Scientist: The target is an AlpA family phage regulatory protein from Alcaligenaceae: MTAHNAAYVATTQRKPRAPISPLPETGFARLPIVAPAAGVAGSTIWLWVRKGKFPRPVKVSERVTAWRVEDVREWMVNPQAWQAANVRGAQ

The starting nanobody is: QVQLVESGGGLVRTGGSLRLSCAASGSILKDYDVKWYRQAPGLQREWIATIYTNGLVIYASSVEGRFTGSRENEETVYLYLNNLEPEDTAVYYCEVRHPDTYESYWGQGTQVTVSS

Modelled complex:
């Protein structure tokens, strides 16, 4: 919480404060970070991956699967547009 | 082995334009999505646009309205950079990624420098 919260009041009439994303700017994130960033349970993330509605993770090592953060951020721009662009491989 | 080369960078003044290209051998771009990234000195890499095989393009909010991605042919994709600002100074990279296998290749990058 910053000392300048009064400035937010001046700017919030039609512009709510942007959500704070727990995702780092780059690198990889595992499900406990990705699922809250997407606003859903981890089981929903896996359902969406199976349906082609969310980016697939990558194997970072033999036992570690994680999402490229840049892929998650691309999805977050407009999930419906992302799905439209990516549905061709999900049938 | 796929060879992927970015080009078209350079020095331009604020408000100027450049056309970057991402070129790959063997017509592979018809089956691969093309993703553009940039990295300024001392900052982390930022995704900026994806040009999908079906022609759709998704842009990061930082560049939407100023940058335009398009496919020229099966070997080359362009990214048009318009209304450039000093904050756009970075090395620009393309990644080509197969949408089904996630096999991907990266270029070495092309420098864009925007002066006041």

Numbering each chain sequentially, how does the binder sit?

Colleague: The structures are modeled, so every effect on binding is a prediction, not a measurement. Binder Arg45, Arg97 and Lys35 form salt bridges with an acidic target helix, at Glu70, Asp71 and Glu74 respectively. In the binder's CDR2 loop, Thr50 and Tyr52 hydrogen-bond to target Glu74, while Tyr52, Leu56 and Ile58 cover target Ala81, Trp82, Ala85 and Asn86. CDR3 reaches target loop residues Arg56 and Arg88.

Scientist: With that as the reference, what about mutating the binder's tyrosine 52 to tryptophan and leucine 56 to alanine?

Colleague: That is a poorer predicted binder. Trp52 rests against target Trp82 and Ala85 but loses tyrosine's hydrogen bonds to target Glu74 and Asn86. The shorter Ala56 gives up its packing on target Ala85. Either mutation could be responsible.

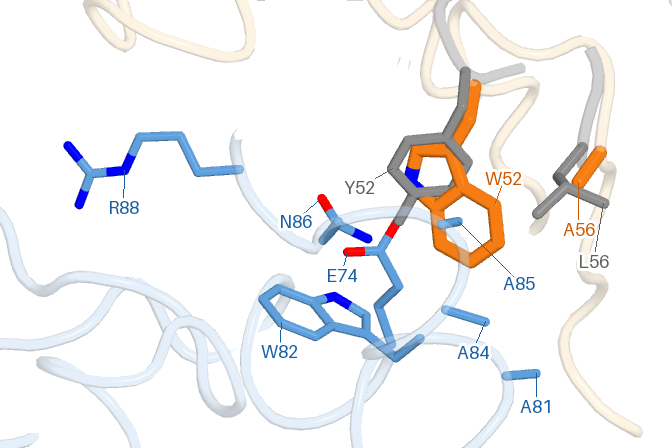
Tyrosine 52 to tryptophan and leucine 56 to alanine, old side chains gray and new ones orange, with target Glu74, Trp82 and Ala85 in blue. Throughout, dashed lines are the polar contacts of just the one model drawn; the text follows the consensus of the predictions, so the two can differ.

Scientist: In CDR3, proline 99 to arginine and tyrosine 102 to aspartate?

Colleague: The pair is expected to enhance affinity and becomes the reference. Proline only leaned on target Arg88; Arg99 makes backbone-mediated hydrogen bonds with target Arg56, Val87 and Arg88. Asp102 trades packing and a hydrogen bond at target Arg56 for a salt bridge. These gains apparently outweigh two polar contacts lost elsewhere.

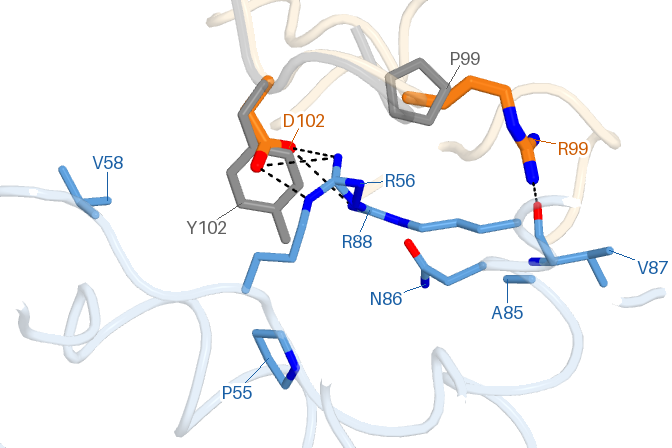
Proline 99 to arginine and tyrosine 102 to aspartate, near target Arg56, Val87 and Arg88.

Scientist: In CDR2, threonine 50 to arginine and isoleucine 58 to leucine?

Colleague: By the model, this is far less likely to bind. Thr50 hydrogen-bonded to target Glu74, and Ile58 lay against target Val77, Ala81 and Trp82. The variant cannot be placed reliably, so its contacts offer no explanation.

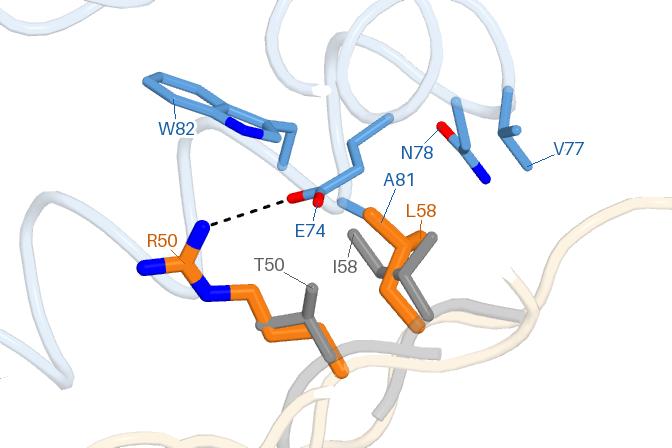
Threonine 50 to arginine and isoleucine 58 to leucine, near target Glu74, Val77 and Trp82.

Scientist: Those same two mutations, plus tyrosine 59 to methionine?

Colleague: Again a far poorer predicted binder. Tyr59 only grazed target Val77, and replacing it leaves the binding orientation just as unresolved.

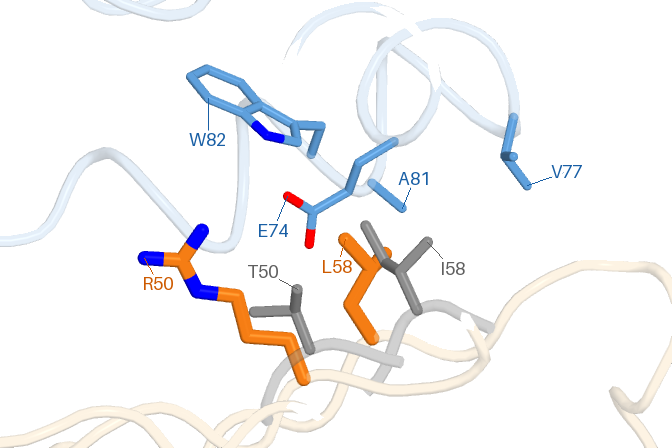
Threonine 50 to arginine and isoleucine 58 to leucine, beside target Glu74, Ala81 and Trp82.

Scientist: Tyrosine 52 to tryptophan, with aspartate 100 to arginine in CDR3?

Colleague: That is expected to reduce affinity sharply. Trp52 again loses the hydrogen bond to target Glu74, and binder Ile58 comes off target Ala81 and Trp82. Position 100, previously marginal, gains a backbone hydrogen bond to target Arg56, which seems insufficient compensation.

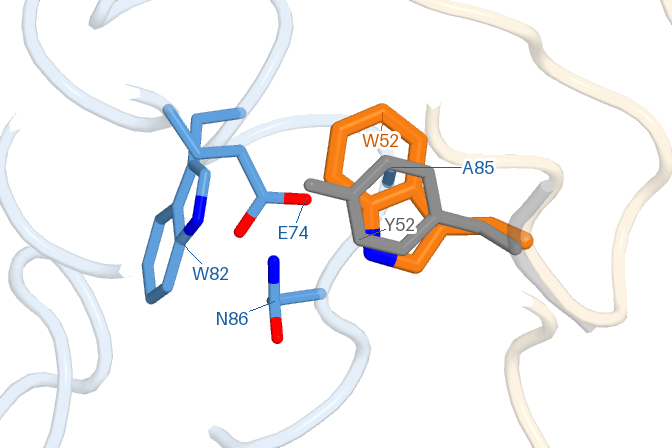
Tyrosine 52 to tryptophan, near target Glu74, Trp82 and Ala85.

Scientist: Arginine 99 to glutamine and aspartate 102 to glycine?

Colleague: The model makes binding much less likely. Arg99's hydrogen bonds and Asp102's salt bridge disappear, and both replacements merely brush target Arg56. That suggests CDR3's polar contacts matter.

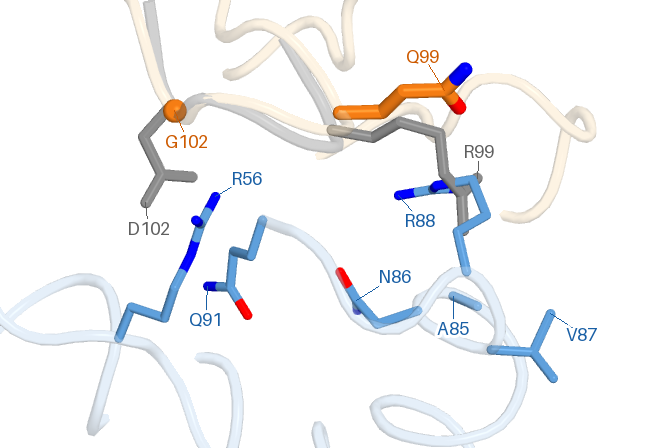
Arginine 99 to glutamine and aspartate 102 to glycine, near target Arg56 and Arg88.

Scientist: What about tyrosine 52 to aspartate and aspartate 102 to glutamate?

Colleague: This round gives a far poorer predicted binder, with no dependable placement. Glu102 keeps the charge that paired with target Arg56. Asp52, however, puts an acid where tyrosine hydrogen-bonded to target Glu74, so repulsion is plausible.

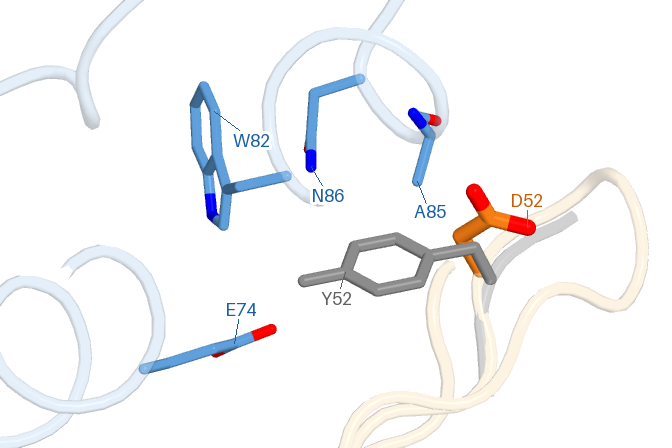
Tyrosine 52 to aspartate, overlaid on the reference pose near target Glu74 and Asn86.

Scientist: Threonine 50 to arginine, tyrosine 52 to tryptophan and aspartate 100 to arginine together?

Colleague: Predicted affinity is about unchanged, so the reference stays. Arg50 replaces threonine's hydrogen bond to target Glu74 with a salt bridge. Trp52 packs against target Trp82 and hydrogen-bonds to target Asn86, while Arg100 hardly engages. Without Arg50 this combination fared far worse, so arginine may supply the acid's partner when tyrosine leaves.

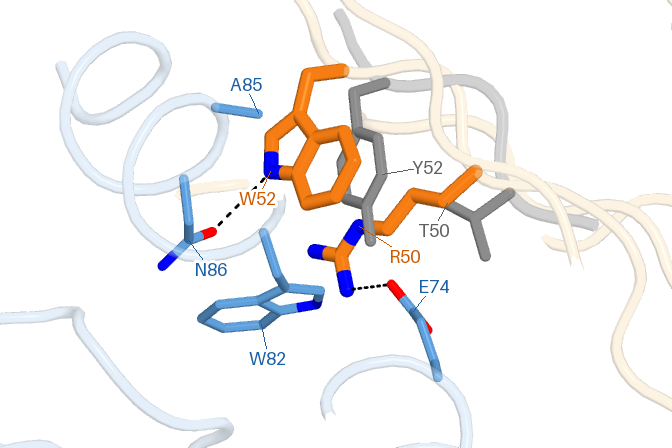
Threonine 50 to arginine and tyrosine 52 to tryptophan, near target Glu74, Trp82 and Asn86.

Scientist: Leucine 56 to lysine and aspartate 102 to glycine?

Colleague: A large reduction in affinity is expected. Position 56 shifts from target Ala85 to Ala81, neither of which can balance lysine's charge. Glycine again removes the salt bridge to target Arg56, a likely contributor.

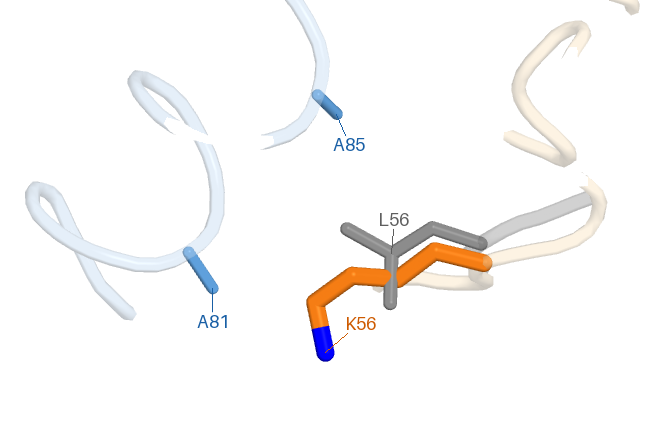
Leucine 56 to lysine, beside target Ala81 and Ala85.

Scientist: Leucine 56 to alanine, isoleucine 58 to leucine and tyrosine 59 to methionine?

Colleague: This is a better predicted binder, and all three carry forward. The contacts don't explain why. Ala56 scarcely reaches target Ala85, Leu58 keeps target Trp82 but leaves Val77 and Ala81, and position 59 remains peripheral.

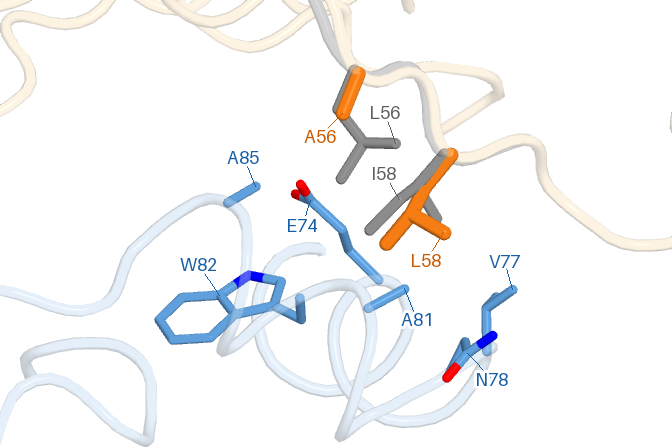
Leucine 56 to alanine and isoleucine 58 to leucine, near target Val77, Trp82 and Ala85.

Scientist: Threonine 50 to asparagine, tyrosine 52 to histidine and aspartate 102 to glutamine?

Colleague: Much less likely to bind, by the model. Asn50 preserves its position's hydrogen bond to target Glu74, but His52 retains only packing on target Ala85. Neutral Gln102 touches target Arg56 without a salt bridge. Both losses could matter.

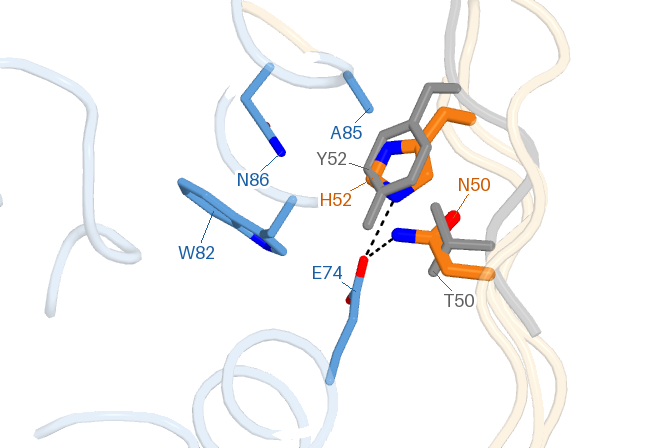
Threonine 50 to asparagine and tyrosine 52 to histidine, near target Glu74 and Ala85.

Scientist: Threonine 50 to tyrosine and alanine 56 to methionine?

Colleague: These are expected to reduce affinity greatly. Both add bulk, at positions that faced target Glu74 and Ala85, but without a trustworthy arrangement the cause stays open.

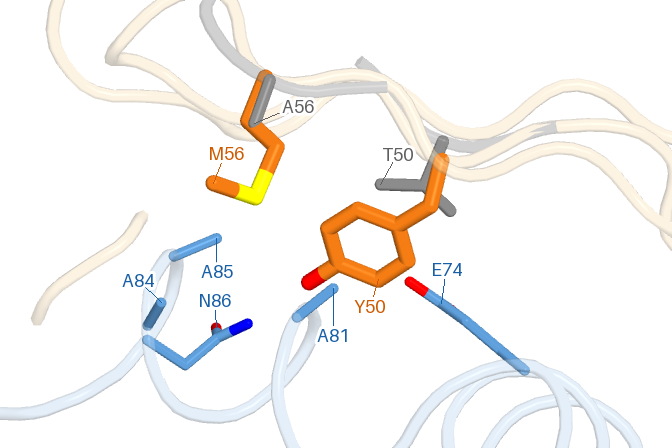
Threonine 50 to tyrosine and alanine 56 to methionine, overlaid on the reference pose near target Glu74 and Ala85.

Scientist: Leucine 58 to arginine and arginine 99 to glutamine?

Colleague: A much poorer predicted binder, whose position is uncertain. A charge may be unwelcome where leucine met target Trp82, and glutamine may not sustain Arg99's hydrogen bonds, made in this reference to target Arg56 and Ala85.

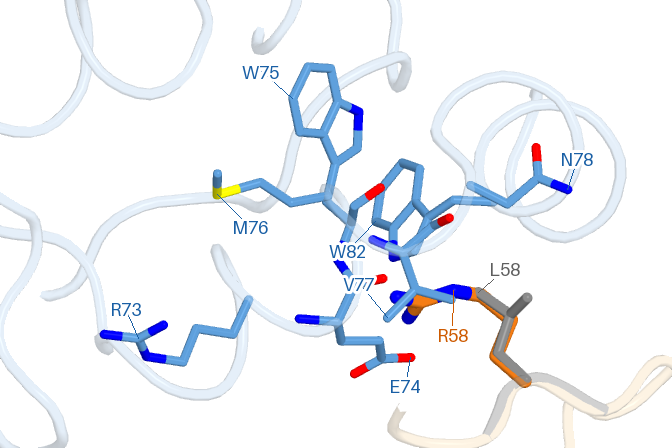
Leucine 58 to arginine, overlaid on the reference pose near target Val77 and Trp82.

Scientist: Threonine 50 to arginine and tyrosine 52 to tryptophan, on the current reference?

Colleague: The model finds this more likely to bind, and it becomes the reference. The old residues both hydrogen-bonded to target Glu74. Now Arg50 forms a salt bridge there, while Trp52's larger ring adds target Trp82 to its packing and hydrogen-bonds to target Asn86. Binder Lys35, Trp47 and Asn54 also gain polar contacts. Each mutation appeared without the other only in losing variants, which suggests they cooperate, though those variants carried additional changes.

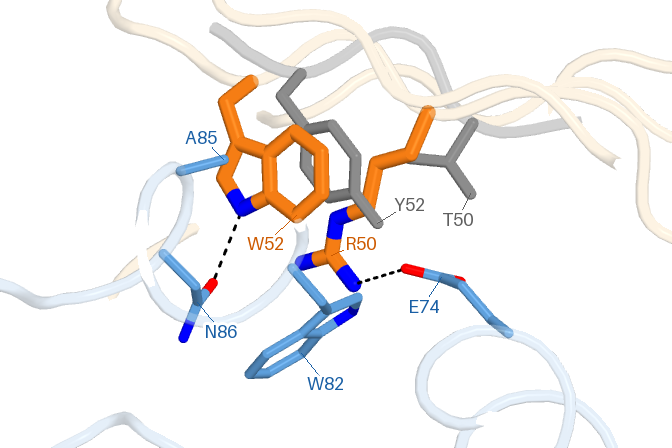
Threonine 50 to arginine and tyrosine 52 to tryptophan, beside target Glu74, Trp82, Ala85 and Asn86.

Scientist: Tryptophan 52 to valine, with arginine 97 to tyrosine in CDR3?

Colleague: Expected affinity drops steeply, and no convincing complex emerges. Valine is probably too small to span target Trp82, Ala85 and Asn86, and tyrosine cannot reproduce Arg97's salt bridge to target Asp71.

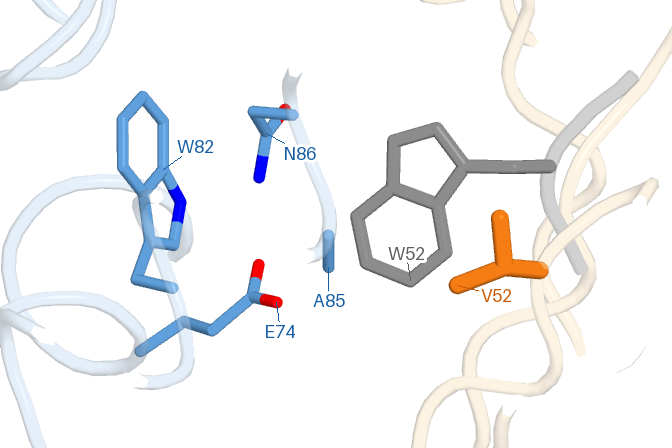
Tryptophan 52 to valine, near target Trp82, Ala85 and Asn86.

Scientist: What about tryptophan 52 to tyrosine, arginine 99 to proline and aspartate 102 to tyrosine?

Colleague: Restoring those starting residues gives a far poorer predicted binder. Its placement is unreliable, so I can only infer a cost from disturbing the hydrogen bonds to target Asn86 and the salt bridge to target Arg56.

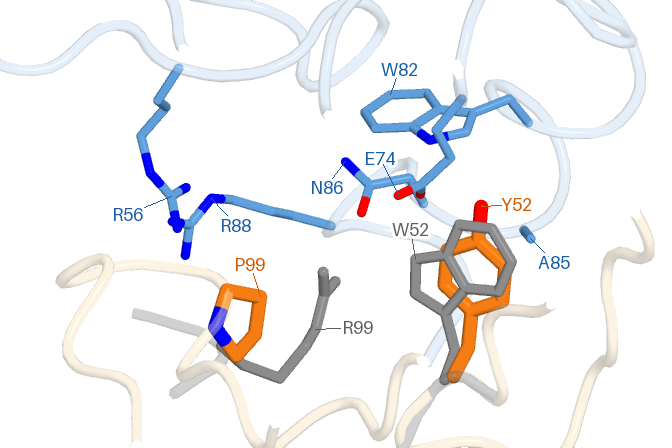
Tryptophan 52 to tyrosine and arginine 99 to proline, overlaid on the reference pose near target Arg56, Trp82 and Asn86.

Scientist: Arginine 97 to alanine and arginine 99 to lysine?

Colleague: Binding becomes far less likely in the model. Ala97 loses the salt bridge to target Asp71, though it also removes a positive charge near target Arg68. Lys99 keeps arginine's charge but not its hydrogen bonds to target Arg56 and Asn86. This round cannot separate their effects.

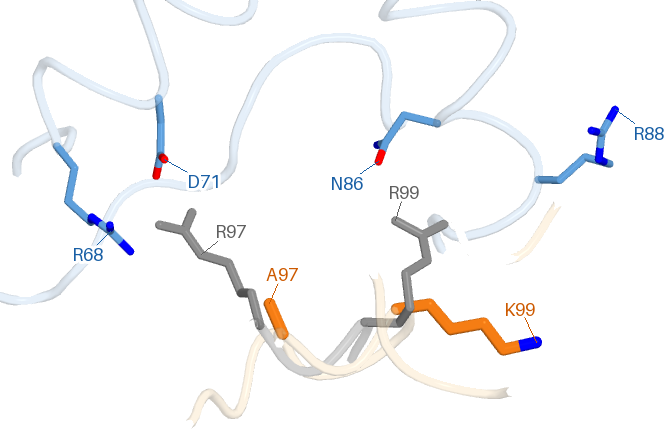
Arginine 97 to alanine and arginine 99 to lysine, near target Arg68, Asp71 and Asn86.

Scientist: Histidine 98 to glutamate and arginine 99 to asparagine?

Colleague: That pair is expected to reduce affinity substantially. His98 only skimmed target Arg56, and glutamate finds no lasting partner. Asn99 loses arginine's hydrogen bonds, while binder Asp102 switches from target Arg56 to Arg68, suggesting that CDR3 shifts.

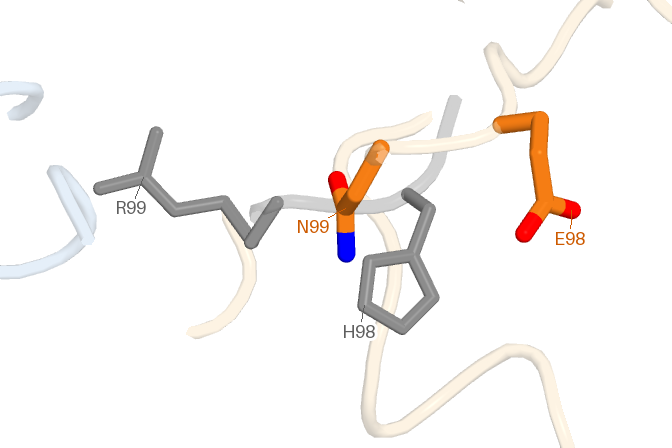
Histidine 98 to glutamate and arginine 99 to asparagine, with the old binder overlaid on the new pose.

Scientist: Tryptophan 52 to tyrosine and arginine 99 to proline, keeping Asp102?

Colleague: This too is a far poorer predicted binder, with no settled orientation. Retaining Asp102 apparently cannot offset replacing two residues that hydrogen-bonded to target Asn86.

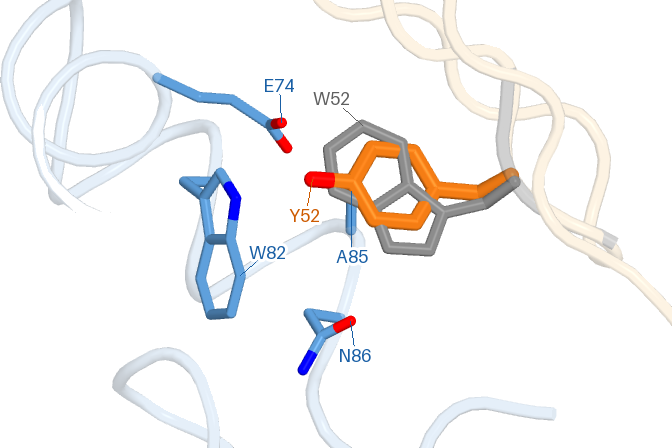
Tryptophan 52 to tyrosine, overlaid on the reference pose near target Glu74, Trp82 and Asn86.

Scientist: Which design comes out best overall?

Colleague: The one carrying Arg50, Trp52, Ala56, Leu58, Met59, Arg99 and Asp102, a far better predicted binder than the start: QVQLVESGGGLVRTGGSLRLSCAASGSILKDYDVKWYRQAPGLQREWIARIWTNGAVLMASSVEGRFTGSRENEETVYLYLNNLEPEDTAVYYCEVRHRDTDESYWGQGTQVTVSS

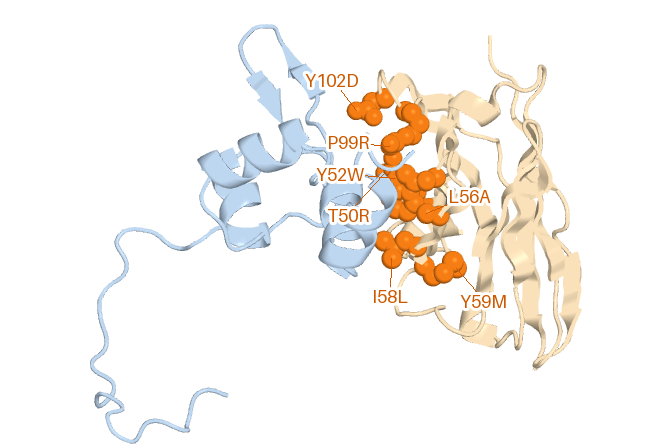
The whole final complex, target pale blue and binder pale orange, with side chains that differ from the start as orange spheres.

Scientist: So what does this target want from a binder?

Colleague: The predictions favor positive side chains at binder positions 35, 45, 50 and 97, facing target Glu70, Asp71 and Glu74. Arg50 is favored together with Trp52, whose broad ring covers target Trp82, Ala85 and Asn86. Nearby, they favor nonpolar Ala56 and Leu58, which succeeded as a set with Met59. In CDR3, they favor Arg99 for hydrogen bonding and Asp102 opposite target Arg56.

They argue against introducing Arg50 or Trp52 without the other, shrinking position 52, putting a positive charge at 56 or 58, and replacing Arg97, Arg99 or Asp102. Because the mutations came in groups, the evidence is firmer for these combinations than for any single residue.